# A nanobody against an archaeal pilin domain

The target is a protein from Methanosarcina that contains an archaeal type IV pilin N-terminal domain. The sequence used here may be just one domain of it.

Target sequence: MNSIDTPADSTHISVEEWVDAPSNTIYLRHVGGEPIYTKDLKINVNIDGETHVYSSANISENLGGKSFWELADVIEINTSKEWGRSVPDEDNVDVKLIDTESREVLPKCRISFSP

The site is made mostly of loops and combines acidic side chains with exposed aromatic rings. The binder is a 119-residue nanobody that approaches it with its CDR loops, chiefly CDR2.

Starting binder sequence: QVQLQESGGGLVQAGGSLRLSCAASGIISSNNSVAWYRQTPGKQRERIAIILSRGRATYVDSVKGRFTISRDDAKNTMYLQMNSLIPEDTAVYYCNLSDYGGPTNREFWGRGTQVTVSS

Here is the predicted structure of the unmutated complex.
């Protein structure tokens, strides 16, 4: 793939994503790219075709009040607590990171490496 | 090889102003962020200001409204304008550059510049 075909002004982050189905928890670890200002971030989680929103306030609280989601930080989303929703497995979960200021989906590179 | 060099530190009376500069040399991608950190003896280095690749700047509460981070990409230099200085601002100030243009992040640090605010 040629970088000329990619928008030149796109912010890219690398995210390790995984699911722990017994705990109904989705994990998002920032593993590369710029820090993301939490007040400008929301997360759309689609589970089996249903979209749920994890708000900027939820993200900030999840990160202990930090202003940024940055290298090595993990966002933990308990889907049953947040939405009364079980999460079946990773294949049925799609995560989109939304910049709330621009209303654009942030381009991300999903990193799949499980210990 | 990227190198960062801070300048503009020194002794200033409370209420005064200083402008710190951080000159970068070497090859840096356009996908980078720059930050200023400060450290007092016995404490961990604290990030006080950051400006992202697309220009959004944020600050910790203790400097908000008094300090302004900026960058001049044509000169490969970033700045920290420090106004209304107080003795608690006394610290070594470091510039930091994170380059996201490759497969892994590359992080670079300057050697630091001393700022001393006298009462």
């Amino acid at each position: 793939m040629n970088s000329i075909d990619t928008p030149a002004d796109s912010t890219h982050i690398s995210v390790e994503e995984w699911v722990d189905a017994p705990s109904n928890t989705i994990y998002l670890r920032h593993v590369g790219g710029e820090p993301i200002y939490t007040k400008d971030l929301k997360i759309n989680v689609n589970i089996d075709g249903e979209t749920h929103v994890y708000s900027s306030a939820n993200i900030s609280e999840n990160l202990g009040g930090k202003s940024f989601w940055e290298l090595a930080d993990v966002i933990e989303i308990n889907t049953s607590k947040e939405w009364g929703r079980s999460v079946p497995d990773e294949d049925n979960v799609d995560v989109k990171l939304i910049d709330t200021e621009s209303r654009e989906v942030l381009p991300k590179c999903r990193i799949s490496f499980s210990p | 090889q990227v190198q960062l060099q801070e300048s503009g530190g020194g002794l200033v009376q409370a209420g005064g102003s200083l402008r710190l500069s951080c000159a970068a040399s070497g090859i840096i991608s356009s996908n980078n962020s720059v930050a200023w950190y400060r450290q007092t003896p016995g404490k961990q280095r604290e990030r006080i200001a950051i400006i992202l690749s697309r220009g959004r700047a944020t600050y910790v509460d203790s400097v908000k409204g008094r300090f302004t981070i900026s960058r001049d990409d044509a000169k490969n230099t970033m700045y920290l304008q420090m106004n209304s200085l107080i003795p608690e601002d006394t610290a070594v100030y470091y510039c930091n550059l994170s380059d996201y243009g490759g497969p892994t992040n590359r992080e670079f640090w300057g050697r630091g510049t001393q700022v001393t605010v006298s009462s």

Residues are numbered sequentially along each chain, not by an antibody scheme. Every structure and every verdict on binding here comes from computation, not experiment. The starting design is the current lead until a mutant surpasses it.

## Around the target's Glu34

The binder's Ser53, in CDR2, hydrogen-bonds to the target's Glu34, with the backbone also taking part. Is mutating serine 53 to asparagine predicted to enhance binding?

No, it is predicted to reduce binding. The mutant cannot be placed reliably on the target. Asparagine can also donate hydrogen bonds, but its longer side chain probably fits poorly where a small hydroxyl meets the carboxylate.

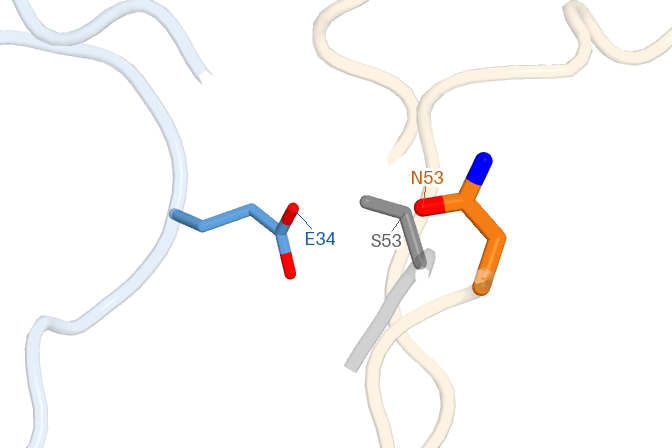
Serine 53 to asparagine, overlaid on the earlier pose, with the old side chain in gray, the new one in orange and the target's Glu34 in blue. Each close-up shows one of several predicted models, with close polar atoms joined by dashes; the description keeps to bonds found in a majority of the models.

The binder's Asn31, in CDR1, only grazes the target's Glu34, while Leu52, in CDR2, rests against it. Can you tell me whether asparagine 31 to isoleucine, together with leucine 52 to isoleucine, improves or worsens predicted binding?

The pair worsens it. No dependable binding arrangement emerges, and this mutant alone cannot show which mutation is responsible.

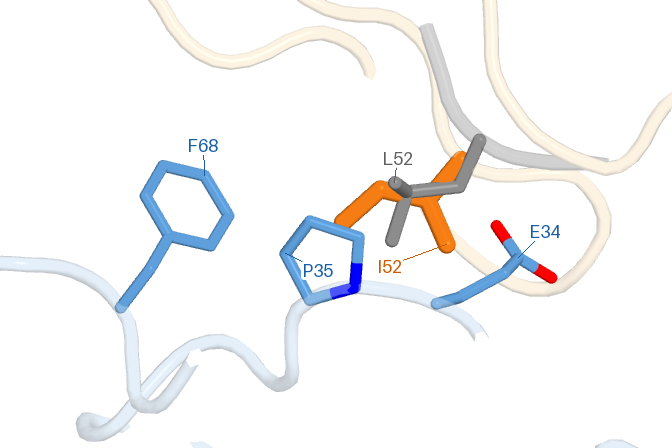
Leucine 52 to isoleucine, overlaid on the earlier pose beside the target's Glu34, Pro35 and Phe68.

Does asparagine 31 to isoleucine by itself, at that same light contact with the target's Glu34, help or hurt in the model?

It hurts, again leaving the pose uncertain. This mutation could therefore account for the double mutant's loss. The old contact is too faint to explain the result, though isoleucine branches right beside the backbone and may constrain CDR1 awkwardly.

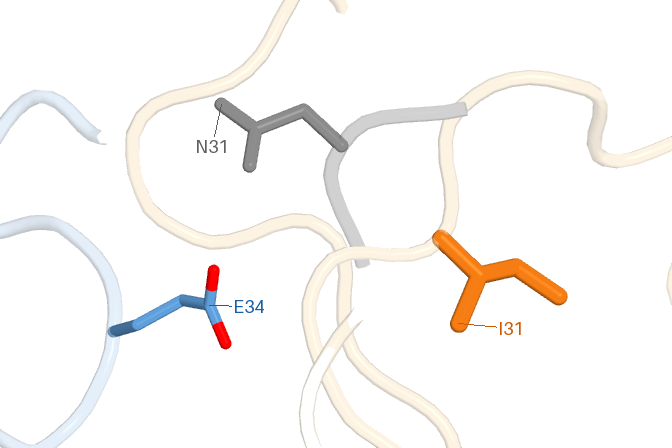
Asparagine 31 to isoleucine, overlaid on the earlier pose near the target's Glu34.

## CDR2 and the target's aromatic rings

The binder's Arg56 lies against the target's Tyr37 and forms salt bridges with Asp40 and Glu101. Is the arginine 56 to methionine mutant expected to bind less or more avidly than the current lead?

Less avidly, by prediction, and its position on the target is unresolved. Methionine keeps a long, flexible chain that could lie on a ring, so the missing positive charge is the likely cause.

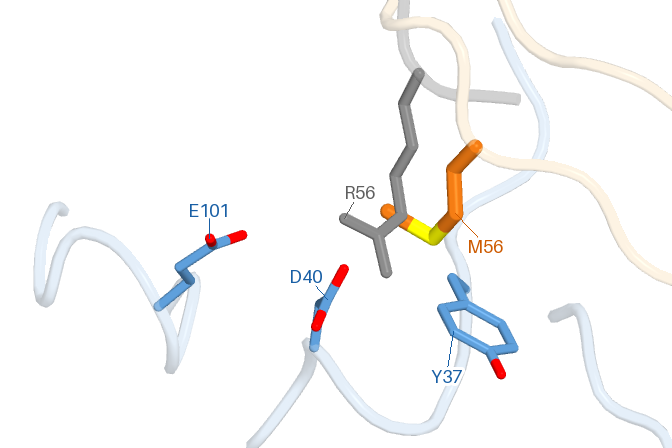
Arginine 56 to methionine, with the target's Tyr37, Asp40 and Glu101.

The binder's Ile28, in CDR1, has no lasting contact with the target, and Thr58, in CDR2, sits against the target's Tyr37 and Phe68. How do isoleucine 28 to leucine and threonine 58 to aspartate together affect computed affinity?

Computed affinity increases, and this mutant becomes the current lead. The pose shifts, with Asp58 hydrogen-bonding to the target's Ser67 and nestling against Ser67 and Phe68. Leu28 still has no steady contact. A carboxylate is a good acceptor for a serine, making the new bond a plausible source of the gain, but neither mutation is tested alone.

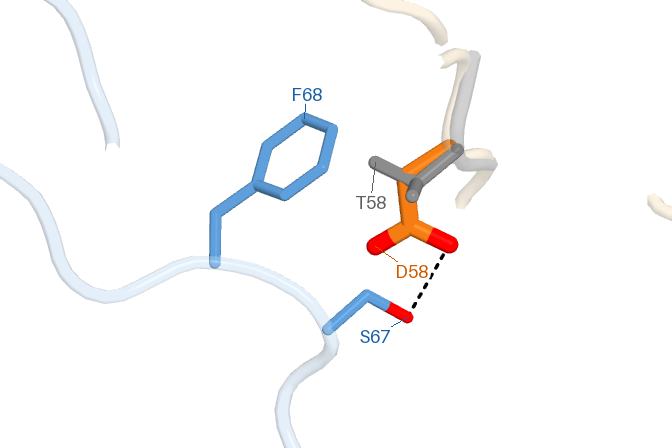
Threonine 58 to aspartate, with the old binder overlaid on the new pose beside the target's Ser67 and Phe68.

The binder's Ile50, in CDR2, presses on the target's Phe68. Does isoleucine 50 to asparagine enhance modelled binding?

No, modelled binding falls sharply, and no trustworthy pose is found. A polar amide is presumably a poor substitute for hydrocarbon against a phenyl ring.

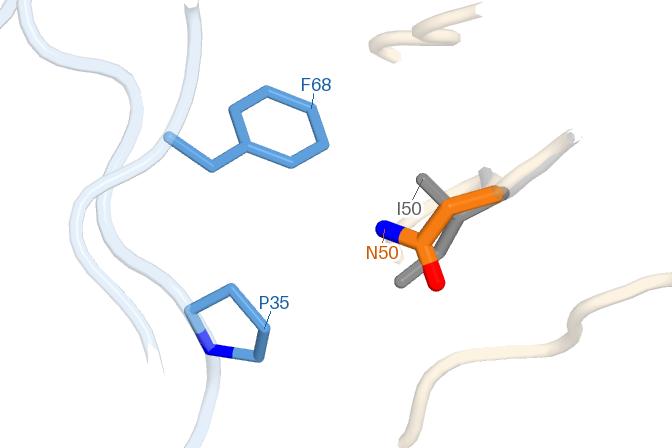
Isoleucine 50 to asparagine, overlaid on the earlier pose with the target's Pro35 and Phe68.

In the current lead, the binder's Leu52 fits against the target's Glu34, Pro35 and Phe68. Can you tell me whether leucine 52 to tryptophan improves or worsens predicted binding?

It worsens it greatly, and the binder finds no clear seat. The indole ring is probably too large for the space among these residues.

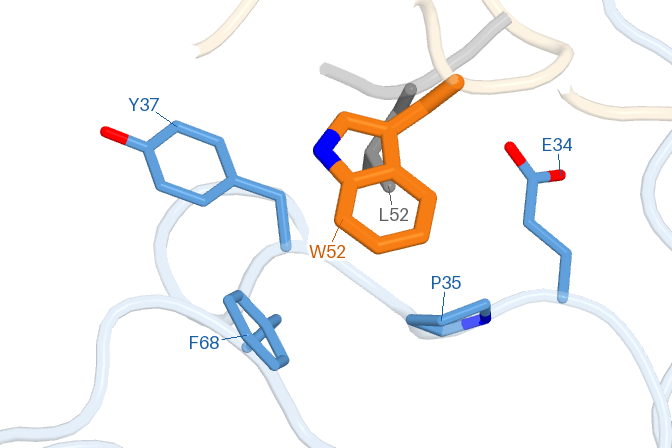
Leucine 52 to tryptophan, with the target's Glu34, Pro35, Tyr37 and Phe68.

## CDR1 and the target's N-terminal loop

The binder's Asn31 now brushes the target's Ser10 and Glu34. Does asparagine 31 to leucine help or hurt predicted binding?

It helps, and the mutant takes over as the current lead. Leu31 settles against the target's Thr11, and elsewhere the binder's Arg54 gains a salt bridge with Glu101. Leucine may offer a nonpolar surface to the threonine. Since isoleucine fared worse here in the starting design, shape seems to matter as well as hydrophobicity.

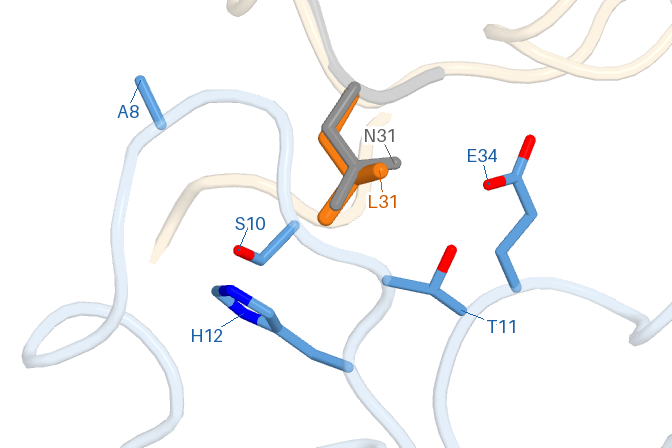
Asparagine 31 to leucine, with the target's Ala8, Ser10, Thr11, His12 and Glu34.

With the binder's Leu31 lying against the target's Thr11, would a leucine 31 to tyrosine mutant be expected to bind less or more avidly?

Much less avidly, according to the prediction, and with no well-defined pose. A long, rigid ring may crowd the target loop that leucine fits beside.

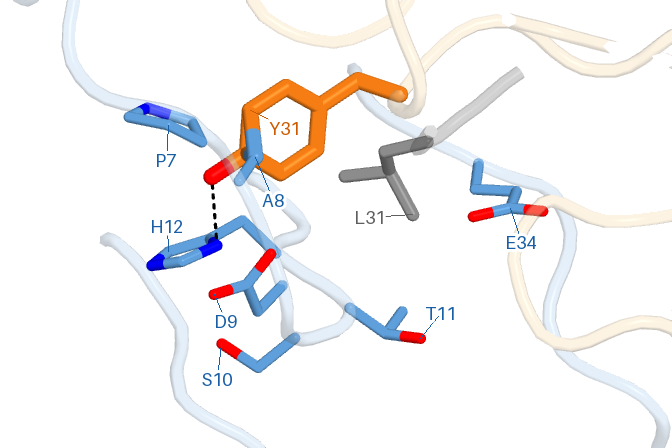
Leucine 31 to tyrosine, with the target's Pro7 through His12 and Glu34.

The binder's Leu31 contacts the target's Thr11, and nearby Ser33 just reaches Glu34. What is the effect on computed affinity of leucine 31 to alanine combined with serine 33 to arginine?

Computed affinity decreases steeply, and the placement becomes unreliable. Alanine may be too short to reach Thr11, and arginine may be too bulky despite a charge that complements Glu34. Their separate effects are unknown.

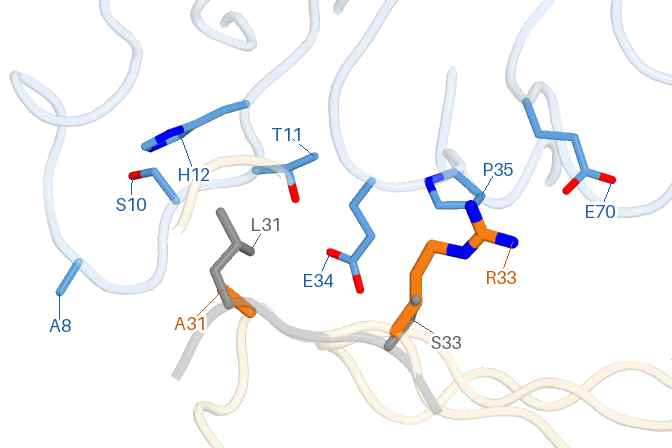
Leucine 31 to alanine and serine 33 to arginine, overlaid on the earlier pose with the target's Ala8, Ser10, Thr11, His12, Glu34, Pro35 and Glu70.

## CDR2 and the target's acidic residues

The binder's Leu52 still touches the target's Glu34, Pro35 and Phe68. Is leucine 52 to isoleucine, as a single mutation of the current lead, predicted to enhance binding?

Yes, the predicted gain is large, and this mutant is the new lead. Ile52 keeps the contacts with Glu34 and Phe68 but not Pro35. The binder's Ser33 gains a hydrogen bond to Glu34, and its Arg54 trades the salt bridge with Glu101 for one with Asp40. Moving the side chain's branch point may let the loops seat more closely. The same mutation appeared in an unfavorable pair earlier, but with Ile31 and in a different background, so a poor double mutant need not rule out both its parts.

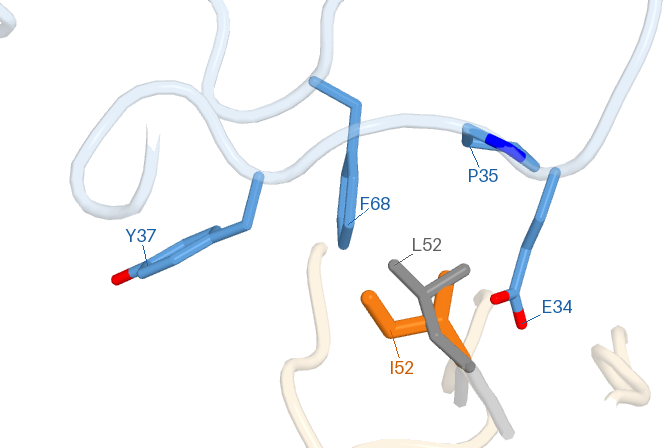
Leucine 52 to isoleucine, with the target's Glu34, Pro35, Tyr37 and Phe68.

The binder's Arg54 now forms salt bridges with the target's Asp40 and Asp99 and leans on Glu101. Can you tell me whether arginine 54 to serine improves or worsens modelled binding?

It worsens it by a wide margin, with no convincing pose. Serine likely lacks both the reach and the charge to engage this acidic cluster.

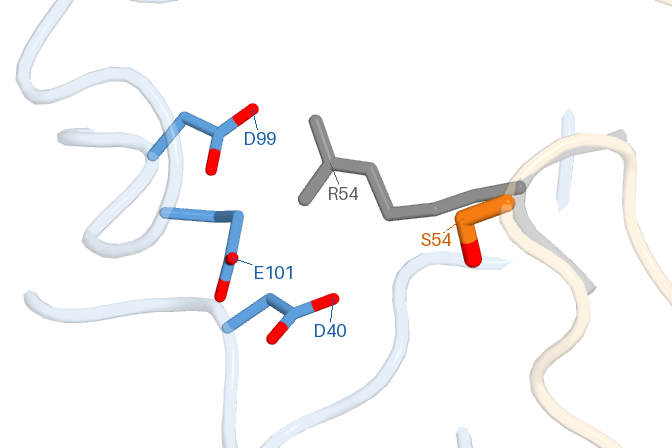
Arginine 54 to serine, overlaid on the earlier pose with the target's Asp40, Asp99 and Glu101.

The binder's Arg56 lies on the target's Tyr37 and Phe68 and pairs with Asp40 and Glu101. Its Tyr100, in CDR3, covers the target's Gly33, Glu34 and Pro35. Does arginine 56 to glutamate with tyrosine 100 to arginine help or hurt in the model?

It hurts badly, and the arrangement of the complex is left in doubt. Glutamate would face like charges, which fits the earlier loss with methionine. Removing the ring at 100 may also contribute, and the effects cannot be separated.

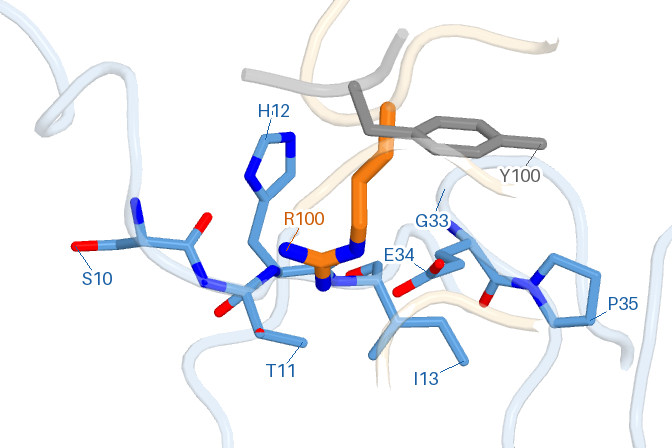
Tyrosine 100 to arginine, overlaid on the earlier pose with the target's Ser10 through Ile13 and Gly33 through Pro35.

The binder's Ile52 meets the target's Glu34 and Phe68, while Asp58 hydrogen-bonds to Ser67 and touches Phe68. Is a mutant with isoleucine 52 to arginine and aspartate 58 to glutamate expected to bind less or more avidly?

It is expected to bind far less avidly, and it docks in no reliable way. Arginine brings length and charge into a snug contact, and glutamate may overshoot Ser67. Either or both could be responsible.

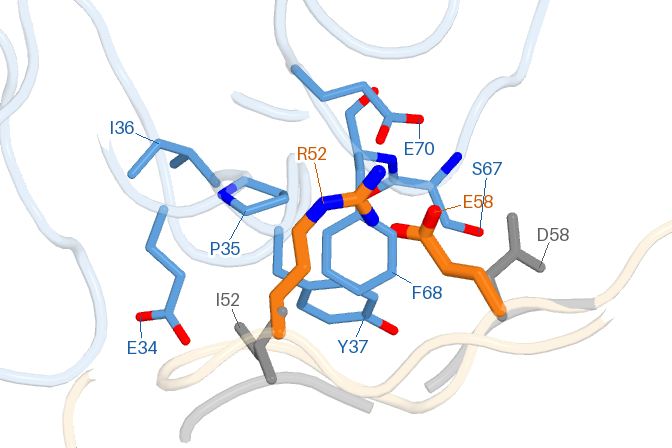
Isoleucine 52 to arginine and aspartate 58 to glutamate, overlaid on the earlier pose with the target's Glu34 through Tyr37, Ser67, Phe68 and Glu70.

The binder's Ile52 is tucked against the target's Glu34 and Phe68. How does isoleucine 52 to phenylalanine affect computed affinity?

Computed affinity drops heavily, and the pose is no longer clear. Together with the tryptophan result, this suggests room for a compact aliphatic group but not a ring, even beside an aromatic target residue.

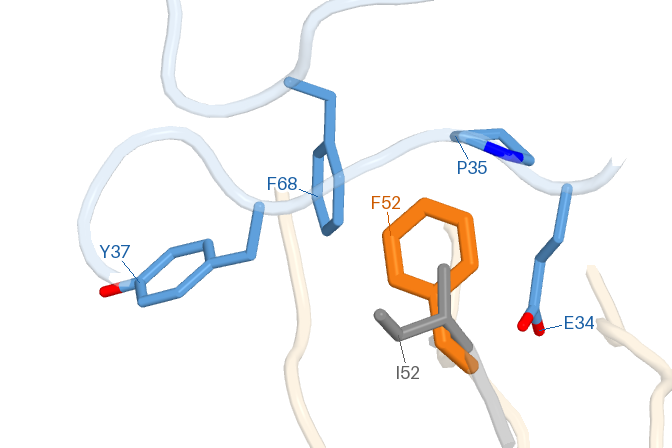
Isoleucine 52 to phenylalanine, overlaid on the earlier pose with the target's Glu34, Pro35, Tyr37 and Phe68.

## CDR3 and CDR1

The binder's Tyr100 lies across the target's Gly33, Glu34 and Pro35. Is tyrosine 100 to tryptophan predicted to enhance binding?

No, predicted binding is essentially unaltered, so the current lead stays. Trp100 covers the same stretch and adds a hydrogen bond to the target's His12 that involves the backbone. Either ring seems to suit this surface, and the extra bond brings no evident gain.

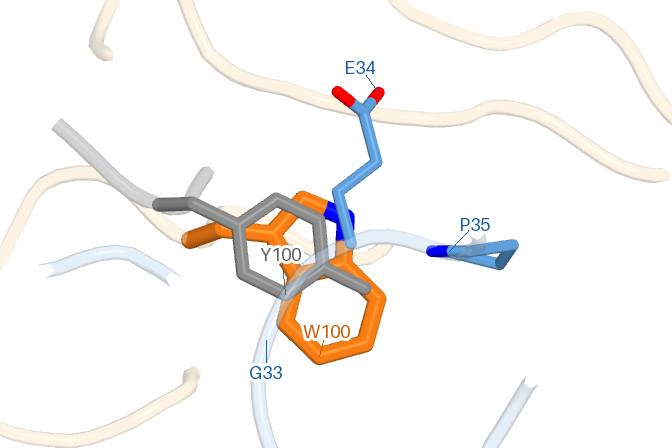
Tyrosine 100 to tryptophan, with the target's Gly33, Glu34 and Pro35.

In the current lead, the binder's Leu31 only skims the target's Asp9, Ser10, Thr11 and Glu34. Can you tell me whether leucine 31 to phenylalanine improves or worsens predicted binding?

It worsens it severely, with no settled pose. Such light contacts do not explain so large a loss, but the similar result with tyrosine points to the ring's bulk rather than to tyrosine's hydroxyl.

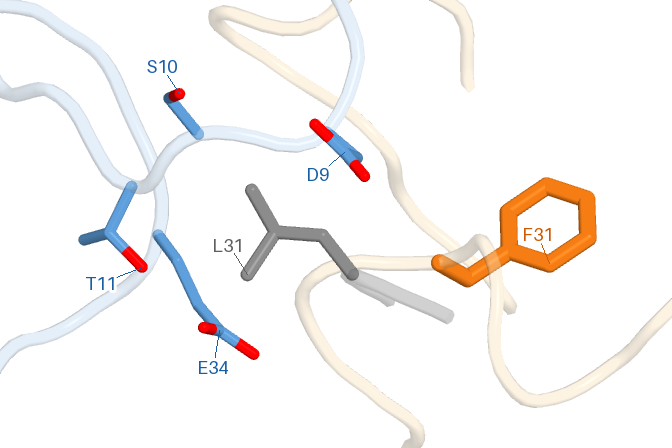
Leucine 31 to phenylalanine, overlaid on the earlier pose with the target's Asp9, Ser10, Thr11 and Glu34.

## What the target asks of a binder

The best design carries isoleucine 28 to leucine, asparagine 31 to leucine, leucine 52 to isoleucine and threonine 58 to aspartate. It is predicted to bind far better than the starting design, and its interface is modelled with confidence.

Final binder sequence: QVQLQESGGGLVQAGGSLRLSCAASGILSSLNSVAWYRQTPGKQRERIAIIISRGRADYVDSVKGRFTISRDDAKNTMYLQMNSLIPEDTAVYYCNLSDYGGPTNREFWGRGTQVTVSS

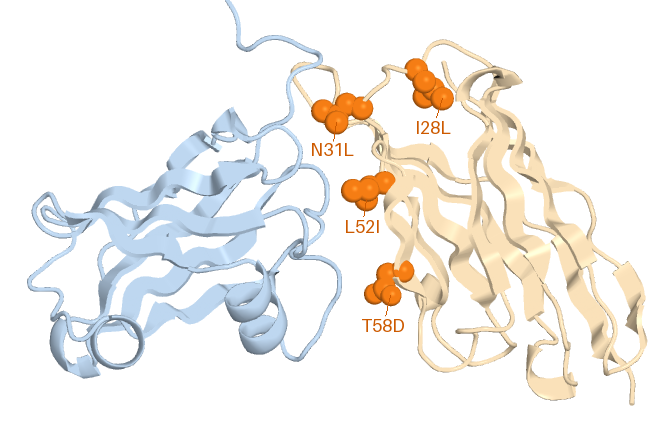
The whole final complex, with the target in pale blue, the binder in pale orange and the side chains that differ from the start as orange spheres.

The predictions favor an interface carried by CDR2. The binder's Arg54 and Arg56 supply long, positive side chains to the target's Asp40, Asp99 and Glu101. Ile50 and Ile52 give compact nonpolar cover to the target's Phe68, and the small hydroxyl residues Ser53 and Ser33 hydrogen-bond to its Glu34. Asp58 suits the target's Ser67, although its benefit is seen only alongside Leu28.

Elsewhere on the binder, leucine is the best residue tried at 31, and either tyrosine or tryptophan serves at 100, over the target's Gly33 to Pro35. The framework's Arg47 pairs with the target's Glu70 but is never varied.

The predictions argue against removing the positive charge at binder positions 54 or 56, putting asparagine at 50 or 53, putting isoleucine at 31, and placing aromatic rings at 31 or 52.